The surface our binder covers is a patch of neighbouring loops and a little adjoining strand, where lysines and acidic residues lie among a few hydrophobic side chains. It belongs to a pentapeptide repeat-containing protein from Pseudoalteromonas luteoviolacea.

Here is the target: MSIHEQSEWWSMTFEGEDHSSDEFISKSFESCTFIGCNFSEASFRSCKFVDCEFIKCNLSLTKIHYSEFSDVIFRDSKVIGIDWTKAAWPRLMLSAPIKFYDCMLNDSSFYGLQLQGFALERCIVRGVDFRDGDFARASFRDSELSGSMFSSTNLSAVDFSNATGFDIDIFSNTINKAKFDRFEATRLLNCLEVELV

And here is our starting nanobody: QVQLVESGGGLVQAGGSLRLSCAASESIFSLYDMGWFRQAPGPEREFVATIKRSDGTTYYRNSVKGRFTISRDNAKNTVYLQMNNMKPEDTAVYYCAADPLLVLSSDDDDQYWGQGTQVTVSS

Numbering runs sequentially along each chain, with no antibody scheme. All the structures and binding effects come from computation, not from experiment.

## Variant 1

We begin in the binder's CDR3 loop, with p.Val103Thr + p.Leu104Gly + p.Asp107Thr. Val103 rests against target Lys56, Cys57, Asn58 and Lys78. Leu104 touches target Asn38 and hydrogen-bonds through its backbone to Asn58, while Asp107 has no steady partner.

Against the starting design, this is predicted to give a better binder, so we keep all three. Thr103 lets go of target Asn58, Gly104 bonds backbone to backbone with target Lys56, and binder Thr107 and Ser105 hydrogen-bond to target Asn38. Target Lys56 also trades contact with binder Thr50 for a salt bridge to Asp33 in CDR1. Perhaps the loop settles more comfortably, though no single replacement can take the credit.

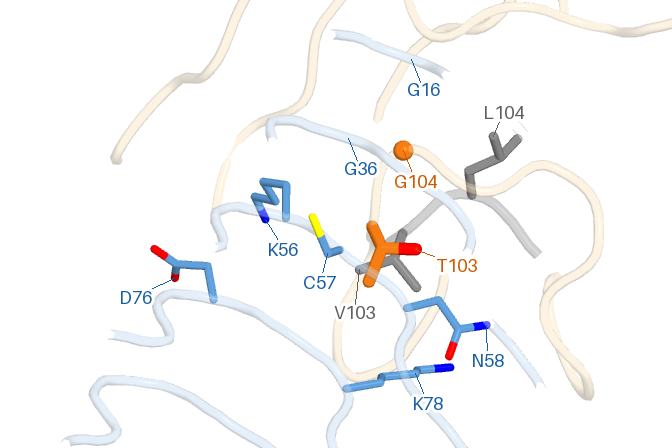
Here are p.Val103Thr + p.Leu104Gly near target Lys56, Cys57 and Asn58, with old side chains gray, new ones orange and target residues blue. Only one of the repeated predictions is pictured each time, with dashes for its possible hydrogen bonds; the description keeps to bonds found in a majority of the models.

## Variant 2

Next comes p.Asp99Asn + p.Gln111Asn, also in CDR3. Asp99 forms a salt bridge with target Lys78; Gln111 makes no lasting contact.

This mutant should bind more avidly than the best design so far, by prediction, and both replacements carry forward. Asn99 hydrogen-bonds to target Lys78, binder Asp110 now supplies a salt bridge to it, and Asn111 stays free. That rearrangement may outweigh the contacts lost, from binder Thr103 to target Lys78 and from binder Asp108 to target Asn58.

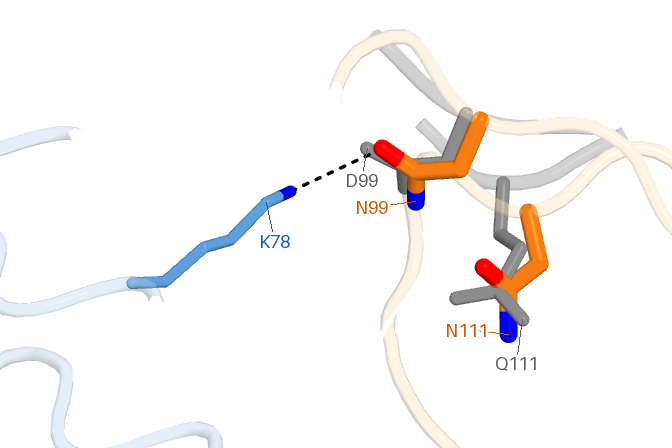
We see p.Asp99Asn + p.Gln111Asn with target Lys78.

## Variant 3

Now take p.Pro100Gly + p.Asp108Leu in CDR3. Pro100 has no steady contact, while Asp108 pairs with target Lys78.

Computationally, this binds very unfavorably compared with the best design so far. No reliable placement emerges. Losing a salt bridge while making the loop more flexible could explain that.

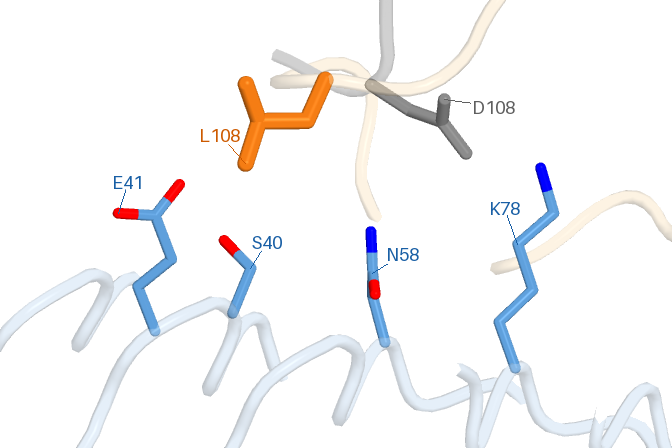
This is p.Asp108Leu near target Asn58 and Lys78.

## Variant 4

Consider p.Thr103Tyr + p.Ser105Asn. In CDR3, Thr103 sits against target Lys56 and Cys57, and Ser105 hydrogen-bonds to target Asn38.

With these replacements, the target is expected to find the binder a far looser partner. The complex is too uncertain to read, but the larger side chains may crowd the loop.

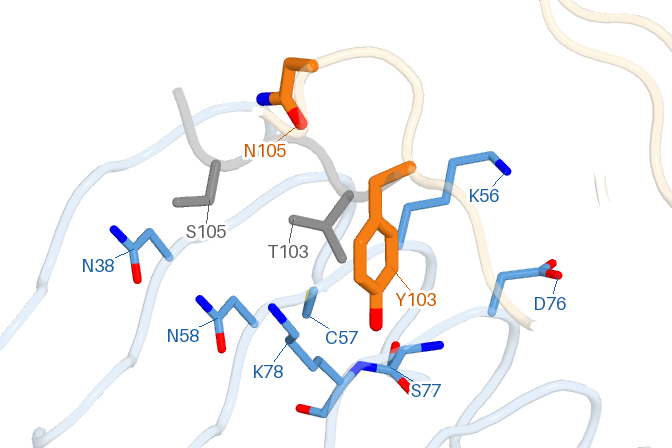
Here p.Thr103Tyr + p.Ser105Asn appear with target Asn38, Lys56 and Cys57.

## Variant 5

We turn to p.Lys52Leu + p.Gly104Ser. Lys52, in CDR2, forms salt bridges with target Asp76 and Asp102; Gly104 bonds to the backbone of target Lys56.

Versus the best design so far, predicted binding is far worse, with no dependable arrangement. Leucine cannot pair with those acids, which is a plausible cause, though the serine may contribute.

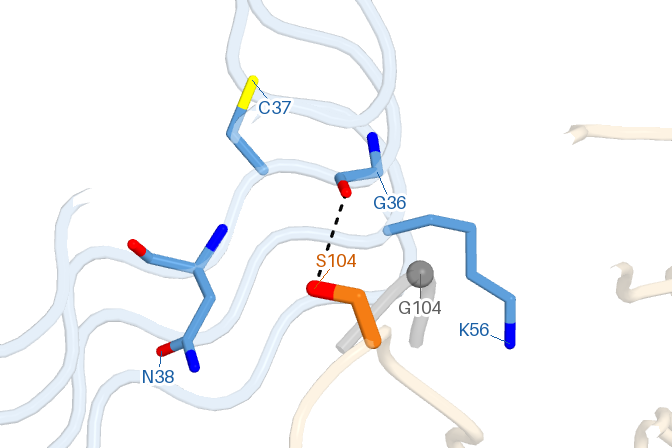
The view shows p.Gly104Ser beside target Gly36, Asn38 and Lys56.

## Variant 6

What about p.Asn99Trp + p.Leu101Glu + p.Thr103Gln in CDR3? Asn99 bonds to target Lys78, and Thr103 touches target Lys56 and Cys57. Leu101 nestles among target Asp76, Ser77, Lys78, Cys103 and Met104.

These are predicted to leave us a much poorer binder. It sits differently, with Trp99 against target Arg91 and Leu92, Glu101 bonded backbone to backbone with that arginine, and Gln103 around target Trp89 and Gln114. So new contacts need not mean progress; the loop probably no longer suits its original site.

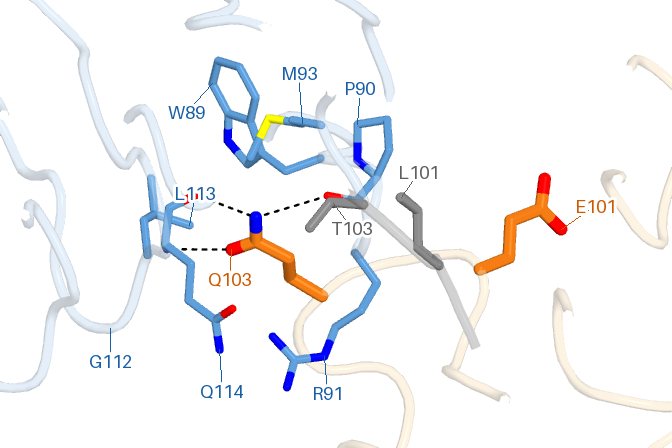
With the old binder laid onto the new pose, p.Leu101Glu + p.Thr103Gln appear near target Trp89, Arg91 and Gln114.

## Variant 7

Next is p.Leu101Asn + p.Ser105Gln. Leu101 covers the patch between target Asp76 and Met104, and Ser105 bonds to target Asn38.

This mutant is expected to bind far less avidly, and its position is unresolved. Asparagine is about leucine's size but polar, so lost hydrophobic contact may matter, as may the longer glutamine.

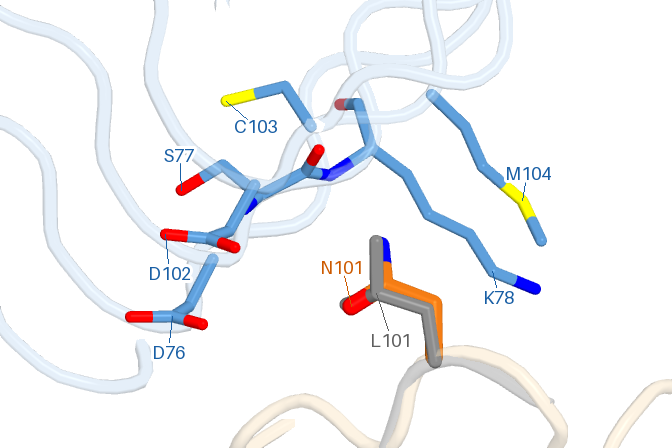
Overlaid on the earlier pose, p.Leu101Asn lies among target Asp76, Lys78 and Met104.

## Variant 8

Now consider p.Pro100Glu + p.Asp109Pro. Neither of these CDR3 residues steadily touches the target.

In the computation, this binds favorably compared with the best design so far, and we carry both forward. Glu100 lies against target Met104 and Ile124 and forms a salt bridge with Arg126. Pro109 has no steady partner, and binder Thr103 regains target Lys78. Glutamate seems well suited, offering its carbon stem to hydrophobic neighbours and its charge to arginine, although the proline may help shape the loop.

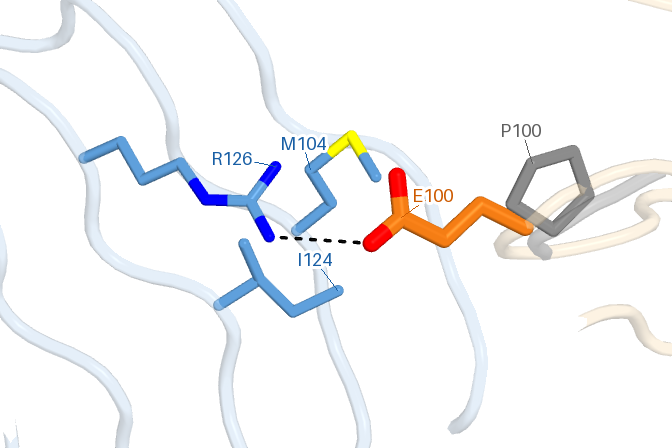
Here is p.Pro100Glu with target Met104, Ile124 and Arg126.

## Variant 9

Take p.Tyr59Ser + p.Leu102Ile + p.Ser105Tyr. Tyr59, in CDR2, covers target Ile55, Lys56 and Asp76 and hydrogen-bonds to that aspartate. In CDR3, the Leu102 backbone bonds to target Lys56, and Ser105 now touches target Asn38 and Asn58.

The target is predicted to find this a much looser partner. Ser59 and Ile102 only graze it, and hydrogen bonds from binder Asn62 and Thr107 disappear. There are gains, including a bond from Tyr105 to target Asp18, but they apparently cannot make up the loss.

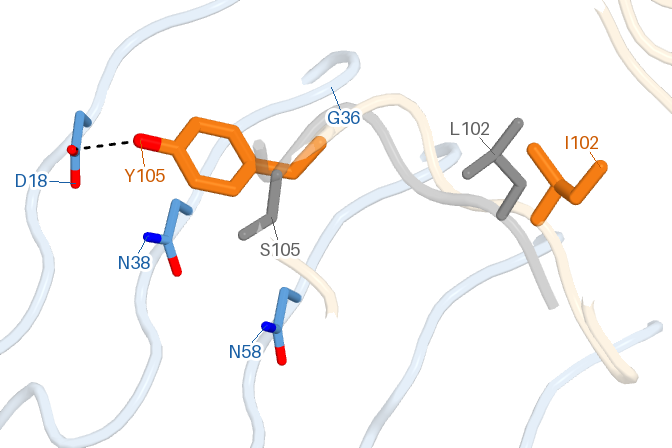
We see p.Leu102Ile + p.Ser105Tyr with target Asp18, Asn38 and Asn58.

## Variant 10

We move to p.Glu100Trp + p.Leu102Met. Glu100 reaches target Met104, Ile124 and Arg126, while the Leu102 backbone holds target Lys56.

Versus the best design so far, modelled binding is far worse, and no trustworthy complex forms. Tryptophan gives up the salt bridge and may be too bulky; methionine's share is unknown.

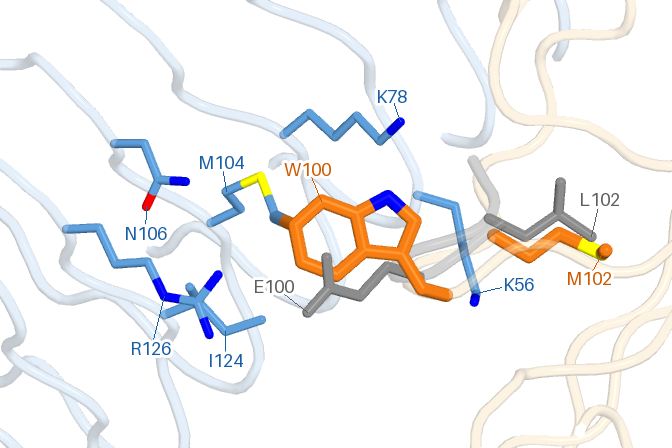
This shows p.Glu100Trp + p.Leu102Met with target Lys56, Met104 and Arg126.

## Variant 11

Then comes p.Lys52Tyr + p.Thr103Asp. Lys52 pairs with target Asp76 and Asp102, and Thr103 contacts target Lys56, Cys57 and Lys78.

The prediction is a far poorer binder, without a clear orientation. An aspartate near lysines sounds attractive, but shedding its water may be costly, and the CDR2 lysine's charge is gone too.

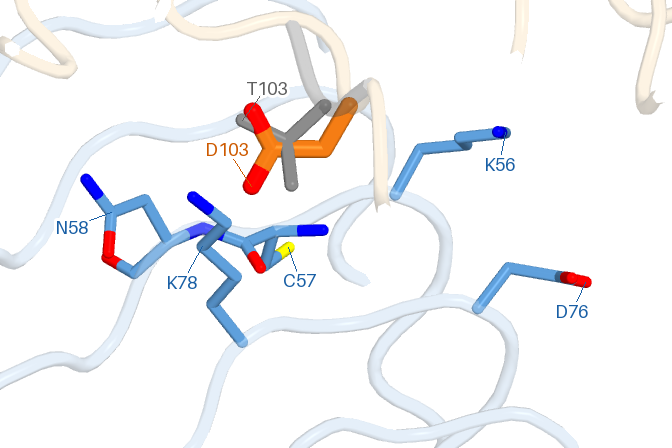
Laid onto the earlier pose, p.Thr103Asp sits near target Lys56, Asp76 and Lys78.

## Variant 12

Now try p.Leu101Ala + p.Gly104Arg. Leu101 fills its patch beside target Met104, and Gly104 meets the backbone of target Lys56.

This mutant is computed to bind much less avidly, and we cannot place it reliably. Alanine probably covers too little surface, while arginine brings positive charge toward a lysine.

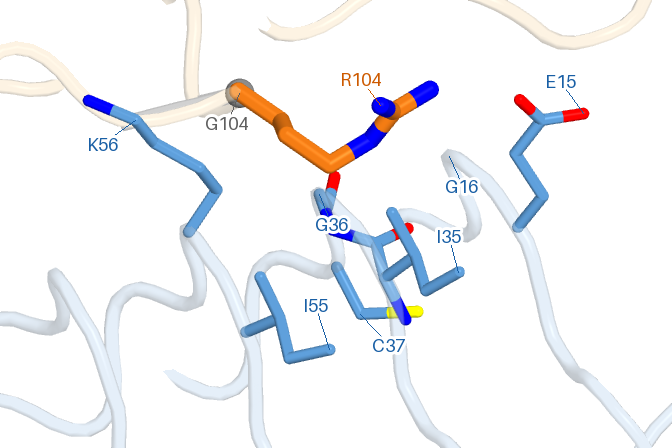
On the earlier pose, p.Gly104Arg appears with target Glu15, Gly36 and Lys56.

## Variant 13

Next we have p.Leu101Arg + p.Leu102Phe. The first leucine's neighbours include target Lys78 and Met104; the second's backbone bonds to target Lys56.

Computationally, this compares very unfavorably with the best design so far. Its contacts are uncertain, but arginine may repel target Lys78, and the ring may disturb the loop.

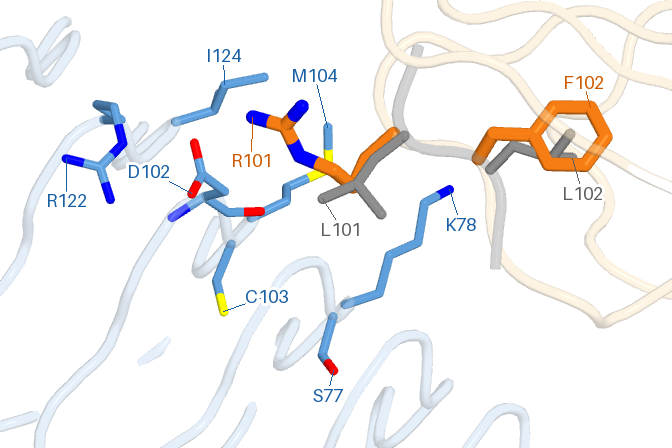
Here are p.Leu101Arg + p.Leu102Phe near target Lys78, Asp102 and Met104.

## Variant 14

Consider p.Leu101Phe + p.Asp110Tyr. Leu101 occupies its usual patch, and Asp110, also in CDR3, forms a salt bridge with target Lys78.

The target is expected to find this a far looser partner. Phe101 keeps leucine's contacts and adds target Asp102, but Tyr110 holds nothing steadily. The binder shifts, with Asn99 losing its bond to target Lys78 and Glu100 leaving target Ile124. Either the added bulk or the missing charge could be responsible.

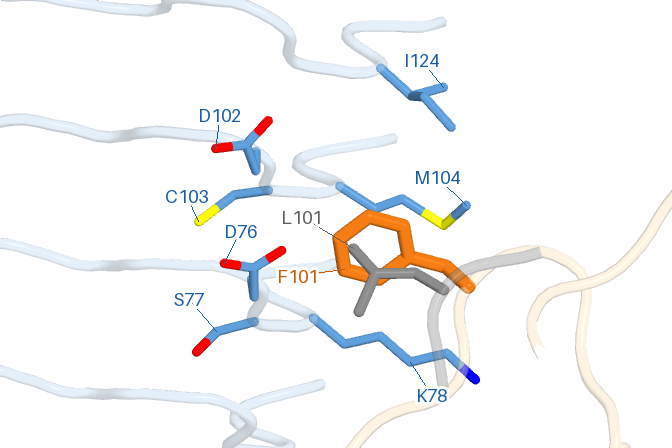
This is p.Leu101Phe among target Asp76, Lys78, Asp102 and Met104.

## Variant 15

Now take p.Lys52Gln + p.Leu101Lys + p.Leu102His. Lys52 pairs with target Asp76 and Asp102, Leu101 lies by target Lys78 and Met104, and Leu102 bonds to target Lys56.

Versus the best design so far, it is predicted to bind far worse, with no convincing placement. A likely problem is that positive charge leaves the acids and turns up beside a target lysine.

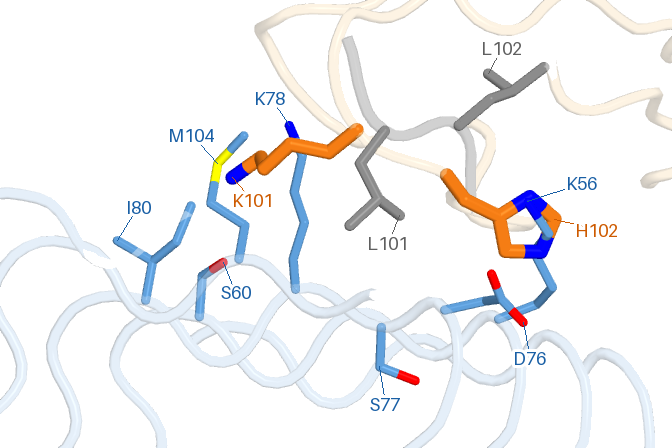
Superimposed on the earlier pose, p.Leu101Lys + p.Leu102His appear with target Lys56, Lys78 and Met104.

## What the target asks for

The best design overall is variant 8, which includes the replacements from variants 1 and 2 and is predicted to bind far better than the start.

Here is its sequence: QVQLVESGGGLVQAGGSLRLSCAASESIFSLYDMGWFRQAPGPEREFVATIKRSDGTTYYRNSVKGRFTISRDNAKNTVYLQMNNMKPEDTAVYYCAANELLTGSSTDPDNYWGQGTQVTVSS

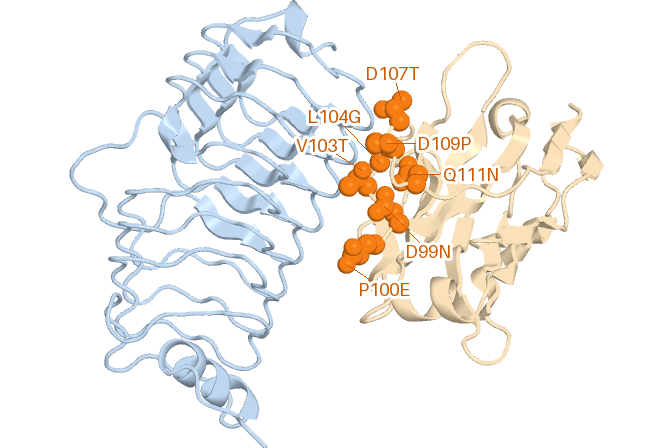
The whole final complex shows the target in pale blue and the binder in pale orange, with side chains that differ from the start as orange spheres.

The predictions favor a binder that surrounds two target lysines. Target Lys56 takes an acid at binder position 33, the ring of Tyr59, and backbone bonds from Leu102 and Gly104. Target Lys78 takes binder acids at 108 and 110 and a hydrogen bond from Asn99. Around these, the favored binder has Lys52 facing target Asp76 and Asp102, Glu100 reaching target Arg126, and a medium-sized hydrophobic leucine at 101. Small polar side chains suit binder positions 103, 105 and 107.

The predictions disfavor removing the binder's charges at 52, 100, 108 or 110, enlarging its residues 103 to 105, and replacing Tyr59, Leu101 or Leu102. Since every replacement comes with others, treat each of these preferences as an inference from combinations.